The target is the bacterial ribonuclease VapC: MYLIDTNVISETRKRDRANPGVRAFFRQAAREGAALYLSALTVGELQRGVALIRHRGDTAQAEVLEQWLATVLDDFGRLVLPVDADVAQVWGQLRAPRPEHALDKFIAATALIHDLTIVTRNVEDFRGTGAMLLNPFT

The starting binder is an antibody Fv: VH: QVQLQQSGPELVRPGASVKMSCKASGYDLIISKSHWVKQRPGQALEWIGMINPYNGRITLNQKFRGKATLNVDKSSNTAYMQLSSLTSEDSAVYYCARQYYAVMYWGQGTTLTVSS VL: DIQMTQSPASLSASVGETVTITCRASENVFHLLTWYQQKQGKSPQLLVYNADELAEGVPSRFSGSGSGTQFSLKINSLQPEDFGGYFCQHDLHYPFTFGGGTKLEVK

Predicted starting complex, target first:
């Protein structure tokens, strides 16, 4: 079972032009019937990306990305994992003594408590957390 | 400071059932999923399954479906495995392992001997 | 199921030598490979997870490498306490499976 990070889900927007490793990962996961999850934080990061584009005045591109994000949310549905007090406590422990990479550590906390493998390009940002990491990019 | 204490050795007859325990001591391991592993003498390790104490989710190796039953008691911080319909093929050392962040804790193993 | 093939099955070496143990998966497991040490009559001990990340408290003379289907565990400058059993496990999907092991013996 997998927790998909922002950089991996964003890559899927490229469809046939997406990184071949990312495409292969999703085909293999589909063949295995593997559950794919998003963190609520990942949804927030995707929405922030759209908001920045709209704030710069690129309304046409912002609308395209909003439609894409709506599709992502429909596809994942209840597999967008919420934040509860238990996840937040694990997150707090991961930030002691070093607070840096707070958002990545939040993803790690979600993965640890739900027993998920994090699928990400940026494996270095998650080292030392104990989370299982998969970089699909080739 | 975290230690895993497994229950003692078992000598049982074919057809019986056995229940093993794995108690964690030290801090409460809220993210500590419990894995169970079988090792017969001179053979490779076999993964039996795991249980997530956060949500009670259990995943078993198909080889052990109907053989092994996993449970966890969060209040006593103890994981349990029951093996049913025992045969001589079940004679092995059984390990529990619990992950806590980047650290893996292993119990000392429980030796099961199935003999008539 | 994914089959894990480990080599060599046994290895003799002297203190101070460098040794390498290999593990091959029958399918792509990406970076999801774990290495354990097991001394005779003892429980396994985690060495490496995610192919190349040392577990907490493991000496830096241990290192893991590889991805896909080919993986290695390297032990630099062997110490007396390094002799024993070593095995790999994949973590891609259930069931997790283990290599047959490598017995590292003093020459």
């Amino acid at each position: 079972m997998y927790l998909i990070d922002t950089n991996v889900i964003s890559e899927t927007r490229k469809r046939d032009r997406a990184n071949p490793g990312v495409r292969a990962f999703f085909r293999q996961a589909a063949r295995e019937g593997a559950a794919l999850y998003l963190s609520a934080l990942t949804v927030g990061e995707l929405q922030r990306g759209v908001a920045l584009i709209r704030h710069r005045g690129d309304t046409a591109q912002a609308e395209v990305l909003e439609q894409w994000l709506a599709t992502v949310l429909d596809d994942f549905g209840r597999l967008v994992l919420p934040v509860d007090a238990d996840v937040a406590q694990v997150w707090g422990q991961l930030r002691a003594p070093r607070p840096e990479h707070a958002l990545d550590k939040f993803i790690a906390a979600t993965a640890l408590i739900h027993d998920l493998t994090i699928v990400t390009r940026n494996v270095e940002d998650f080292r030392g957390t104990g989370a299982m990491l998969l970089n699909p990019f080739t | 400071q975290v230690q895993l204490q497994q229950s003692g050795p078992e000598l049982v007859r074919p057809g019986a059932s056995v229940k093993m325990s794995c108690k964690a001591s030290g801090y409460d391991l809220i993210i500590s999923k419990s894995h169970w592993v079988k090792q017969r003498p001179g053979q490779a390790l076999e993964w039996i399954g795991m249980i997530n104490p956060y949500n009670g989710r259990i995943t078993l190796n198909q080889k052990f479906r109907g053989k092994a039953t996993l449970n966890v008691d969060k209040s006593s911080n103890t994981a349990y495995m029951q093996l049913s319909s025992l045969t001589s093929e079940d004679s092995a050392v059984y390990y529990c392992a619990r992950q806590y962040y980047a650290v893996m804790y292993w119990g000392q193993g429980t030796t099961l001997t199935v003999s008539s | 199921d994914i089959q894990m093939t480990q080599s060599p099955a046994s290895l003799s070496a002297s203190v101070g030598e460098t040794v390498t143990i290999t593990c091959r998966a029958s399918e792509n497991v990406f970076h999801l490979l774990t290495w354990y040490q097991q001394k005779q009559g003892k429980s396994p001990q985690l060495l490496v997870y995610n192919a190349d990340e040392l577990a907490e408290g493991v000496p830096s003379r241990f290192s893991g490498s590889g991805s896909g289907t080919q993986f290695s565990l390297k032990i630099n400058s062997l110490q007396p306490e390094d002799f024993g059993g070593y095995f790999c496990q994949h973590d891609l999907h259930y069931p997790f499976t283990f290599g047959g092991g490598t017995k590292l013996e003093v020459k």

Residues are numbered sequentially along each chain. Those marked heavy or light belong to the antibody, and all others to the target. Every structure and outcome described here is computed, and none has been measured in an experiment.

The site has two main parts. Heavy CDR-H1 and CDR-H2 meet a helical surface where nonpolar Val90, Leu112 and Ile113 lie beside acidic Asp86 and Asp115. The light chain covers the loop from Arg127 to Leu134, including Met132, and reaches Phe25 and Glu32. CDR-H3 touches both parts. The starting Fv is the first baseline, and any variant that outranks the baseline takes its place.

Trial 1, heavy p.Lys33Asn in CDR-H1, ranks far lower. The lysine lies against Asp115 and forms a salt bridge with it. Asparagine is shorter and uncharged, so it probably cannot sustain this pairing, and the variant has no reliable pose.

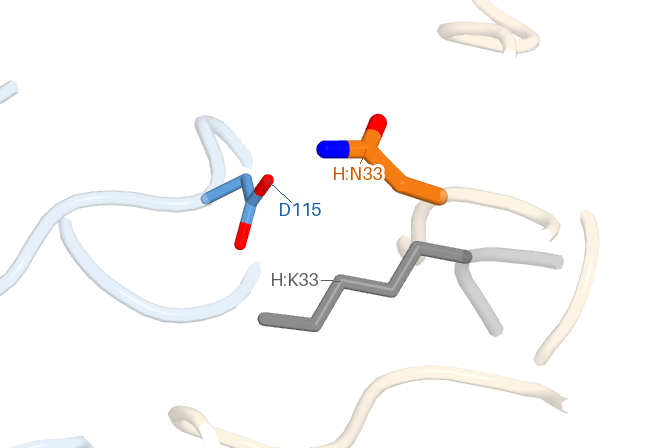
Heavy p.Lys33Asn beside Asp115, with the old side chain gray, the new one orange and target residues blue. Throughout, dashed lines are the polar contacts of just the one model drawn; the text follows the consensus of the predictions, so the two can differ.

In trial 2, heavy p.Ile30Thr in the same loop, predicted binding is much weaker. The isoleucine rests against Asp86. Threonine keeps the branched shape but offers less nonpolar surface, a plausible cost, although its own contacts cannot be assigned with confidence.

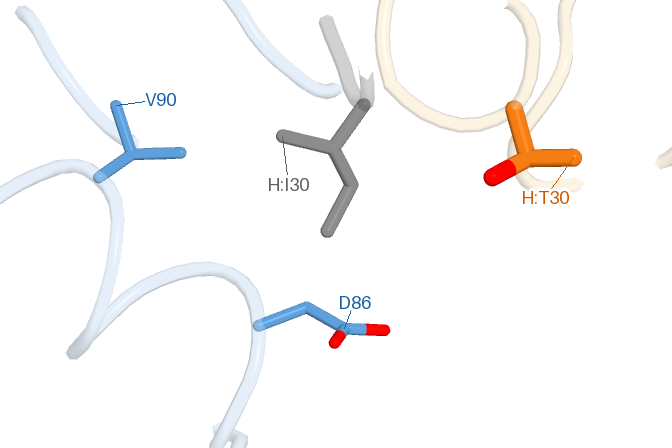
Heavy p.Ile30Thr with Asp86 and Val90.

Trial 3, light p.Phe30Leu in CDR-L1, is expected to reduce affinity sharply. The phenylalanine meets both Phe25 and Leu134, whereas the leucine variant yields no dependable pose. Hydrophobicity alone seems insufficient without the ring's breadth and reach.

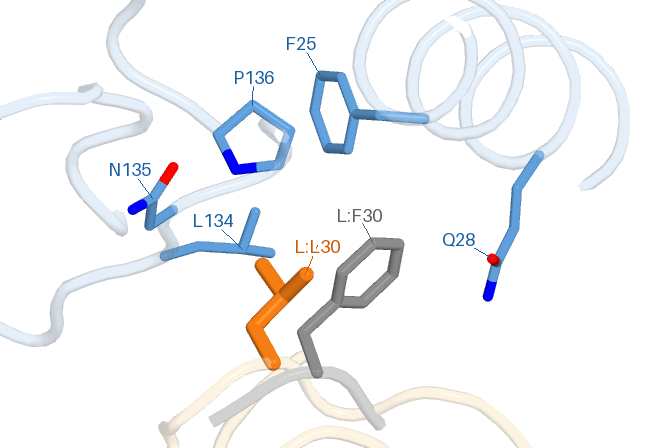
Light p.Phe30Leu near Phe25, Gln28 and Leu134.

Trial 4 combines heavy p.Asn52Phe/light p.Asn50Leu and ranks far lower. Both asparagines hydrogen-bond to target backbone, the first from CDR-H2 to Ile113, the second from CDR-L2 to Ala131 and Leu133. Neither nonpolar side chain can make such bonds. The pose is uncertain, and the loss cannot be assigned to either replacement alone.

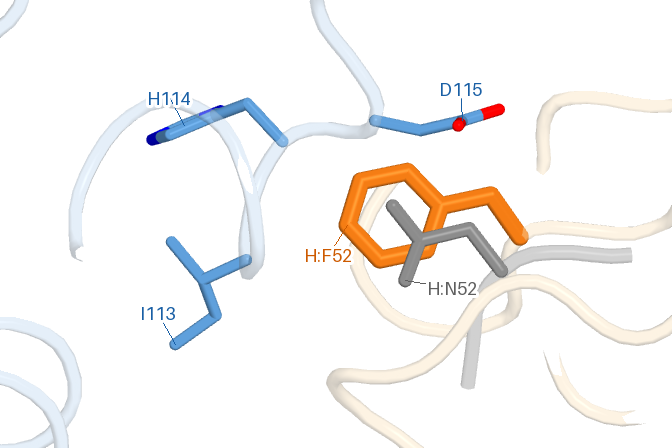
Heavy p.Asn52Phe with Ile113, His114 and Asp115.

With light p.Glu53Val in CDR-L2, trial 5 gives much weaker predicted binding. The glutamate lies along Arg127 and hydrogen-bonds to the Gly128 backbone. Valine offers neither an acceptor nor a complementary charge, which may explain why no convincing pose emerges.

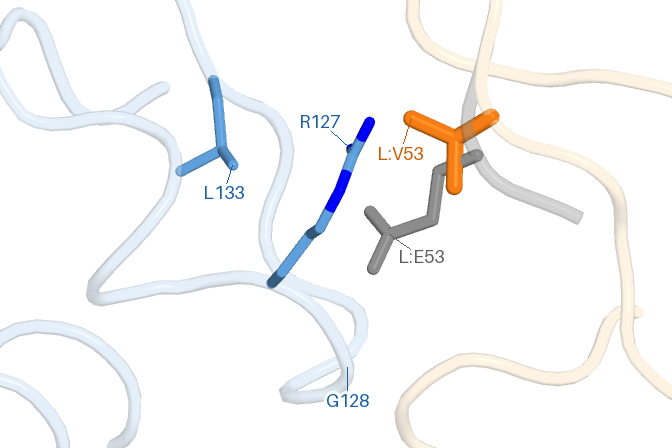
Light p.Glu53Val with Arg127, Gly128 and Leu133.

Trial 6, heavy p.Tyr54Asp in CDR-H2, ranks far lower. The tyrosine hydrogen-bonds to Asp84 and covers Asp86, Ile113 and His114. The variant cannot be placed reliably, but losing the ring and bringing a negative charge near two aspartates are both likely penalties.

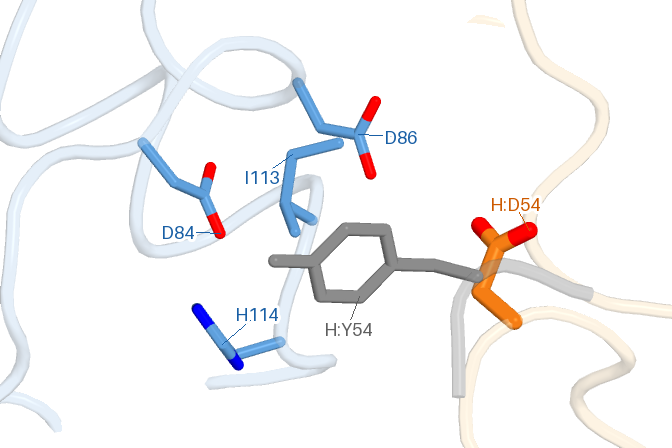
Heavy p.Tyr54Asp among Asp84, Asp86, Ile113 and His114.

Trial 7, light p.Tyr94Asp in CDR-L3, is expected to enhance affinity. The tyrosine's hydrogen bond to Asp115 disappears, the aspartate finds no lasting partner, and heavy Tyr101 loses its bond to Gln93. These contacts do not explain the gain. The replacement enters the baseline.

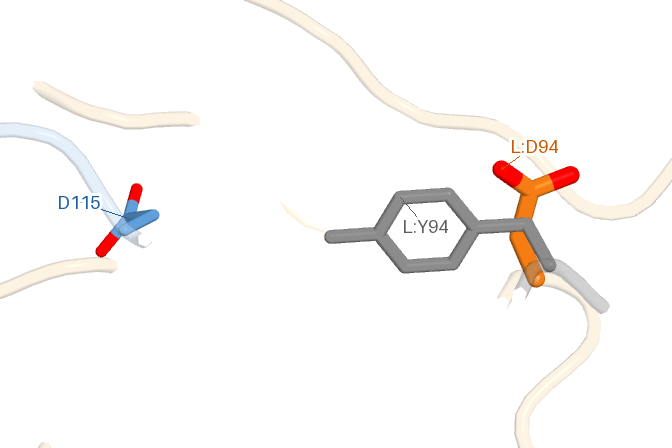
Light p.Tyr94Asp with Asp115.

For trial 8, heavy p.Tyr101Asp/light p.Leu32Ala, predicted binding is weaker. The CDR-H3 tyrosine lies against Val90, Gln93, Leu94 and Leu112; in a shifted pose, the aspartate instead meets Arg127 and bonds to the backbone from Gly128 to Gly130. In CDR-L1, the leucine covers Thr117, Met132 and Leu134, while alanine only grazes Leu134. The new hydrogen bonds apparently fail to repay the lost packing, and the baseline stands.

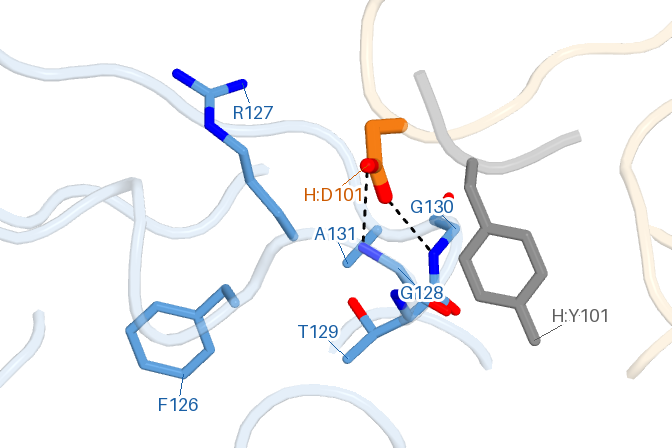
Heavy p.Tyr101Asp beside the stretch from Phe126 to Ala131.

Trial 9, light p.His93Arg in CDR-L3, ranks higher. The histidine already touches Glu32, and arginine keeps that contact while adding a salt bridge. Its length and dependable positive charge probably suit this acidic partner. Elsewhere, heavy Tyr100 gains a hydrogen bond to Q93's side of the helical surface, at Gln93 itself. The arginine is carried forward.

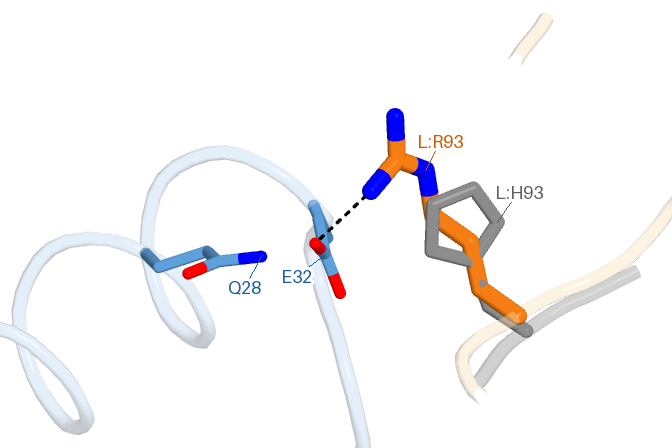
Light p.His93Arg with Gln28 and Glu32.

In trial 10, heavy p.Ser32His/light p.Asp91Leu, predicted binding is stronger. The CDR-H1 serine has no steady partner, whereas histidine reaches Gly130. In CDR-L3, leucine takes over the aspartate's contact with Met132, plausibly a better match for that nonpolar side chain. The pose shifts: heavy Asn52 gains hydrogen bonds to Asp115 and the Leu112 backbone, while heavy Lys33 loses its salt bridge and heavy Ile30 leaves Asp86 and Ile113. Both replacements join the baseline, their separate contributions unknown.

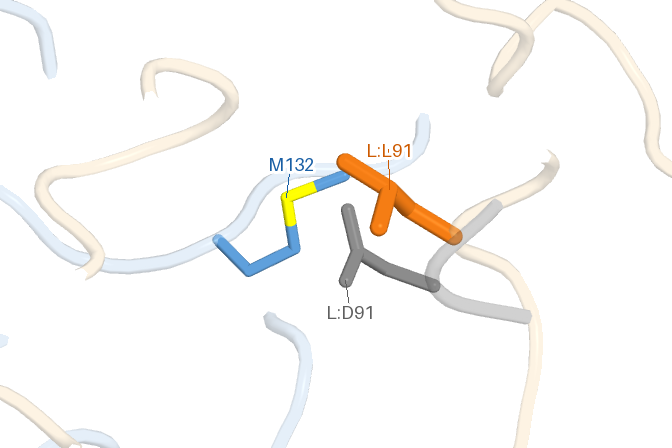
Light p.Asp91Leu with Met132.

Trial 11, heavy p.Gln99Tyr in CDR-H3, ranks far lower. The glutamine only brushes Met132, and tyrosine contacts it more fully. However, heavy Tyr54 loses its hydrogen bond and packing with Asp86, and heavy Tyr100 loses its bond to the Gly128 backbone. The added bulk may unsettle the fit elsewhere.

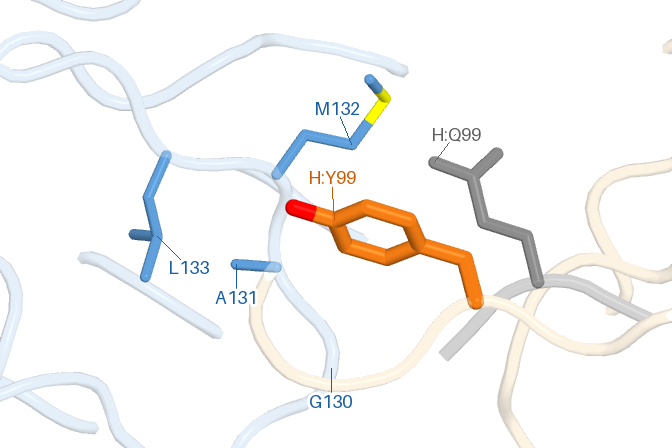
Heavy p.Gln99Tyr with Gly130, Ala131, Met132 and Leu133.

Trial 12, heavy p.Asn52His/heavy p.Asn55Lys in CDR-H2, is expected to reduce affinity greatly. Histidine keeps the bond to Asp115, and lysine forms a salt bridge with Asp86. Yet the asparagines' bonds to the Leu112 and Ile113 backbone vanish, and heavy Tyr54 parts from Asp86. The new charge pair seems a poor exchange for this network.

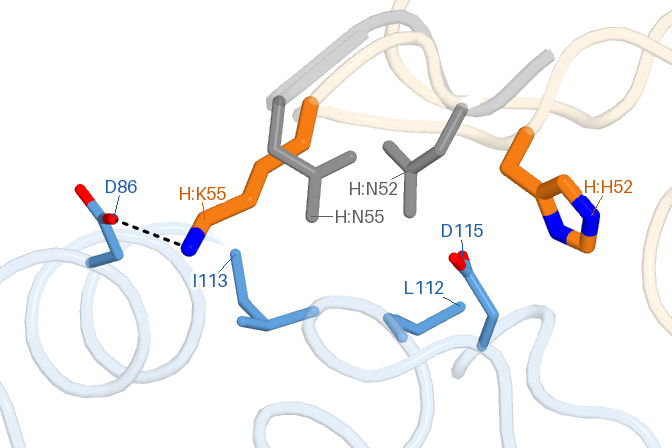
Heavy p.Asn52His/heavy p.Asn55Lys with Asp86, Leu112, Ile113 and Asp115.

With heavy p.Arg57Asn/light p.Leu32Trp, trial 13 gives much weaker predicted binding. The CDR-H2 arginine bonds to the His114 backbone and forms a salt bridge with Asp115; asparagine still meets Asp115, through a hydrogen bond. In a different pose, tryptophan trades the leucine's Met132 and Leu134 for Val123, Phe126, Arg127 and Leu133. Lost charge, excess bulk or both could be responsible.

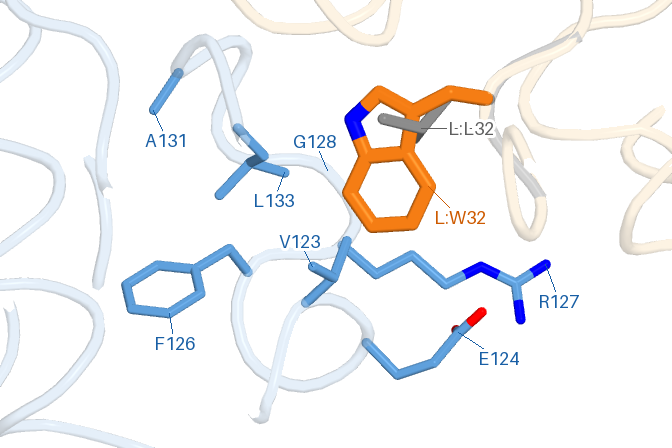
Light p.Leu32Trp near Val123, Phe126, Arg127 and Leu133.

Trial 14, heavy p.Tyr101His/light p.Leu92Ile, ranks about level with the baseline. The CDR-H3 tyrosine by now lies against Arg127, Gly130 and Leu133. Histidine keeps these neighbours and adds hydrogen bonds to the loop backbone, though it drops the bond to Arg127. In CDR-L3, leucine and isoleucine both touch Tyr2. The extra bonds bring no evident net benefit, and neither replacement is kept.

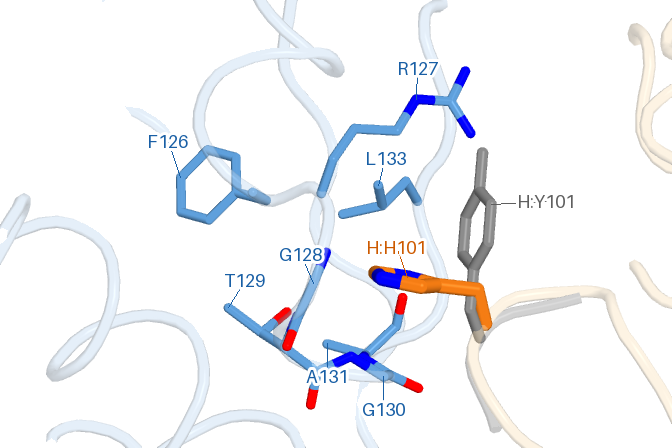
Heavy p.Tyr101His with Arg127 through Ala131 and Leu133.

Trial 15, heavy p.Asn52His alone, ranks far lower. Histidine again holds Asp115 but loses the Leu112 backbone, and heavy Tyr54 again leaves Asp86. This replacement therefore suffices for a large loss without the lysine of trial 12. The compact amide probably joins its two partners in a way the ring cannot.

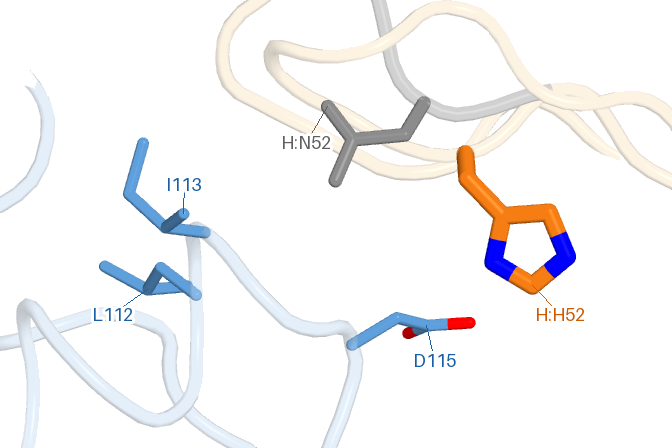
Heavy p.Asn52His with Leu112, Ile113 and Asp115.

Trial 16, heavy p.Ala102Leu in CDR-H3, is expected to reduce affinity sharply. Both side chains contact Met132, but in the variant light Leu32 loses that residue and heavy Tyr54 loses Asp86. The space around Met132 may already be full, so that a larger group displaces its neighbours.

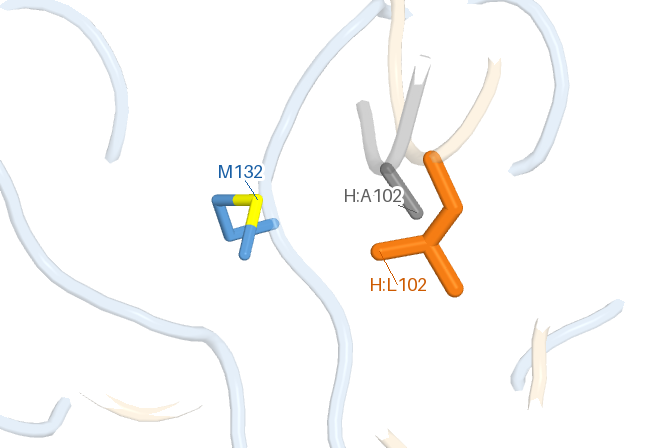
Heavy p.Ala102Leu with Met132.

The best design is that of trial 10, carrying heavy p.Ser32His/light p.Asp91Leu/light p.His93Arg/light p.Tyr94Asp. It ranks far higher than the start, and its interface is predicted with confidence.

Its sequence is: VH: QVQLQQSGPELVRPGASVKMSCKASGYDLIIHKSHWVKQRPGQALEWIGMINPYNGRITLNQKFRGKATLNVDKSSNTAYMQLSSLTSEDSAVYYCARQYYAVMYWGQGTTLTVSS VL: DIQMTQSPASLSASVGETVTITCRASENVFHLLTWYQQKQGKSPQLLVYNADELAEGVPSRFSGSGSGTQFSLKINSLQPEDFGGYFCQHLLRDPFTFGGGTKLEVK

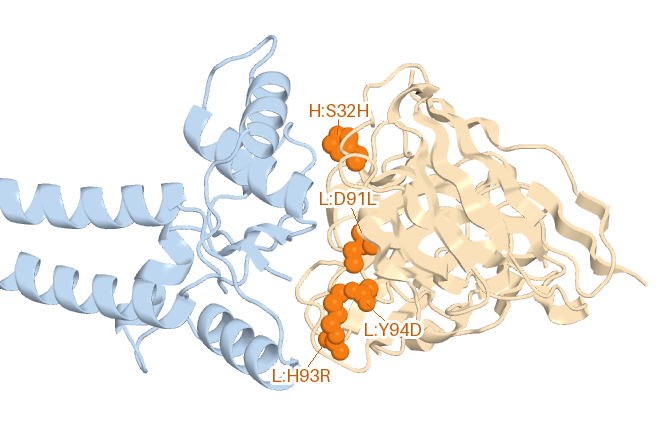
The final complex, with VapC pale blue, the Fv pale orange and the side chains that differ from the start as orange spheres.

On the helical surface, the predictions favor an aromatic ring with a hydroxyl at heavy Tyr54, small amides at heavy Asn52 and heavy Asn55 for the target backbone, and probably a positive charge at heavy Arg57 for Asp115. Around Met132 and Leu134 they favor closely fitted nonpolar groups: light Phe30, light Leu32, light Leu91 and the small heavy Ala102. Light Glu53 and light Arg93 supply opposite charges for Arg127 and Glu32, while heavy His32, heavy Tyr100 and a polar ring at heavy position 101 line the loop near Gly130. Aspartate is preferred to tyrosine at light position 94, for no visible reason.

The predictions disfavor added bulk at heavy positions 99 and 102, an acid at heavy position 54, and rings at heavy position 52. In the starting pose, heavy Ile30 and heavy Lys33 also tolerate smaller polar substitutes poorly. New contacts deserve caution when they cost established ones, particularly that of heavy Tyr54 with Asp86, whose loss repeatedly accompanies much weaker predicted binding.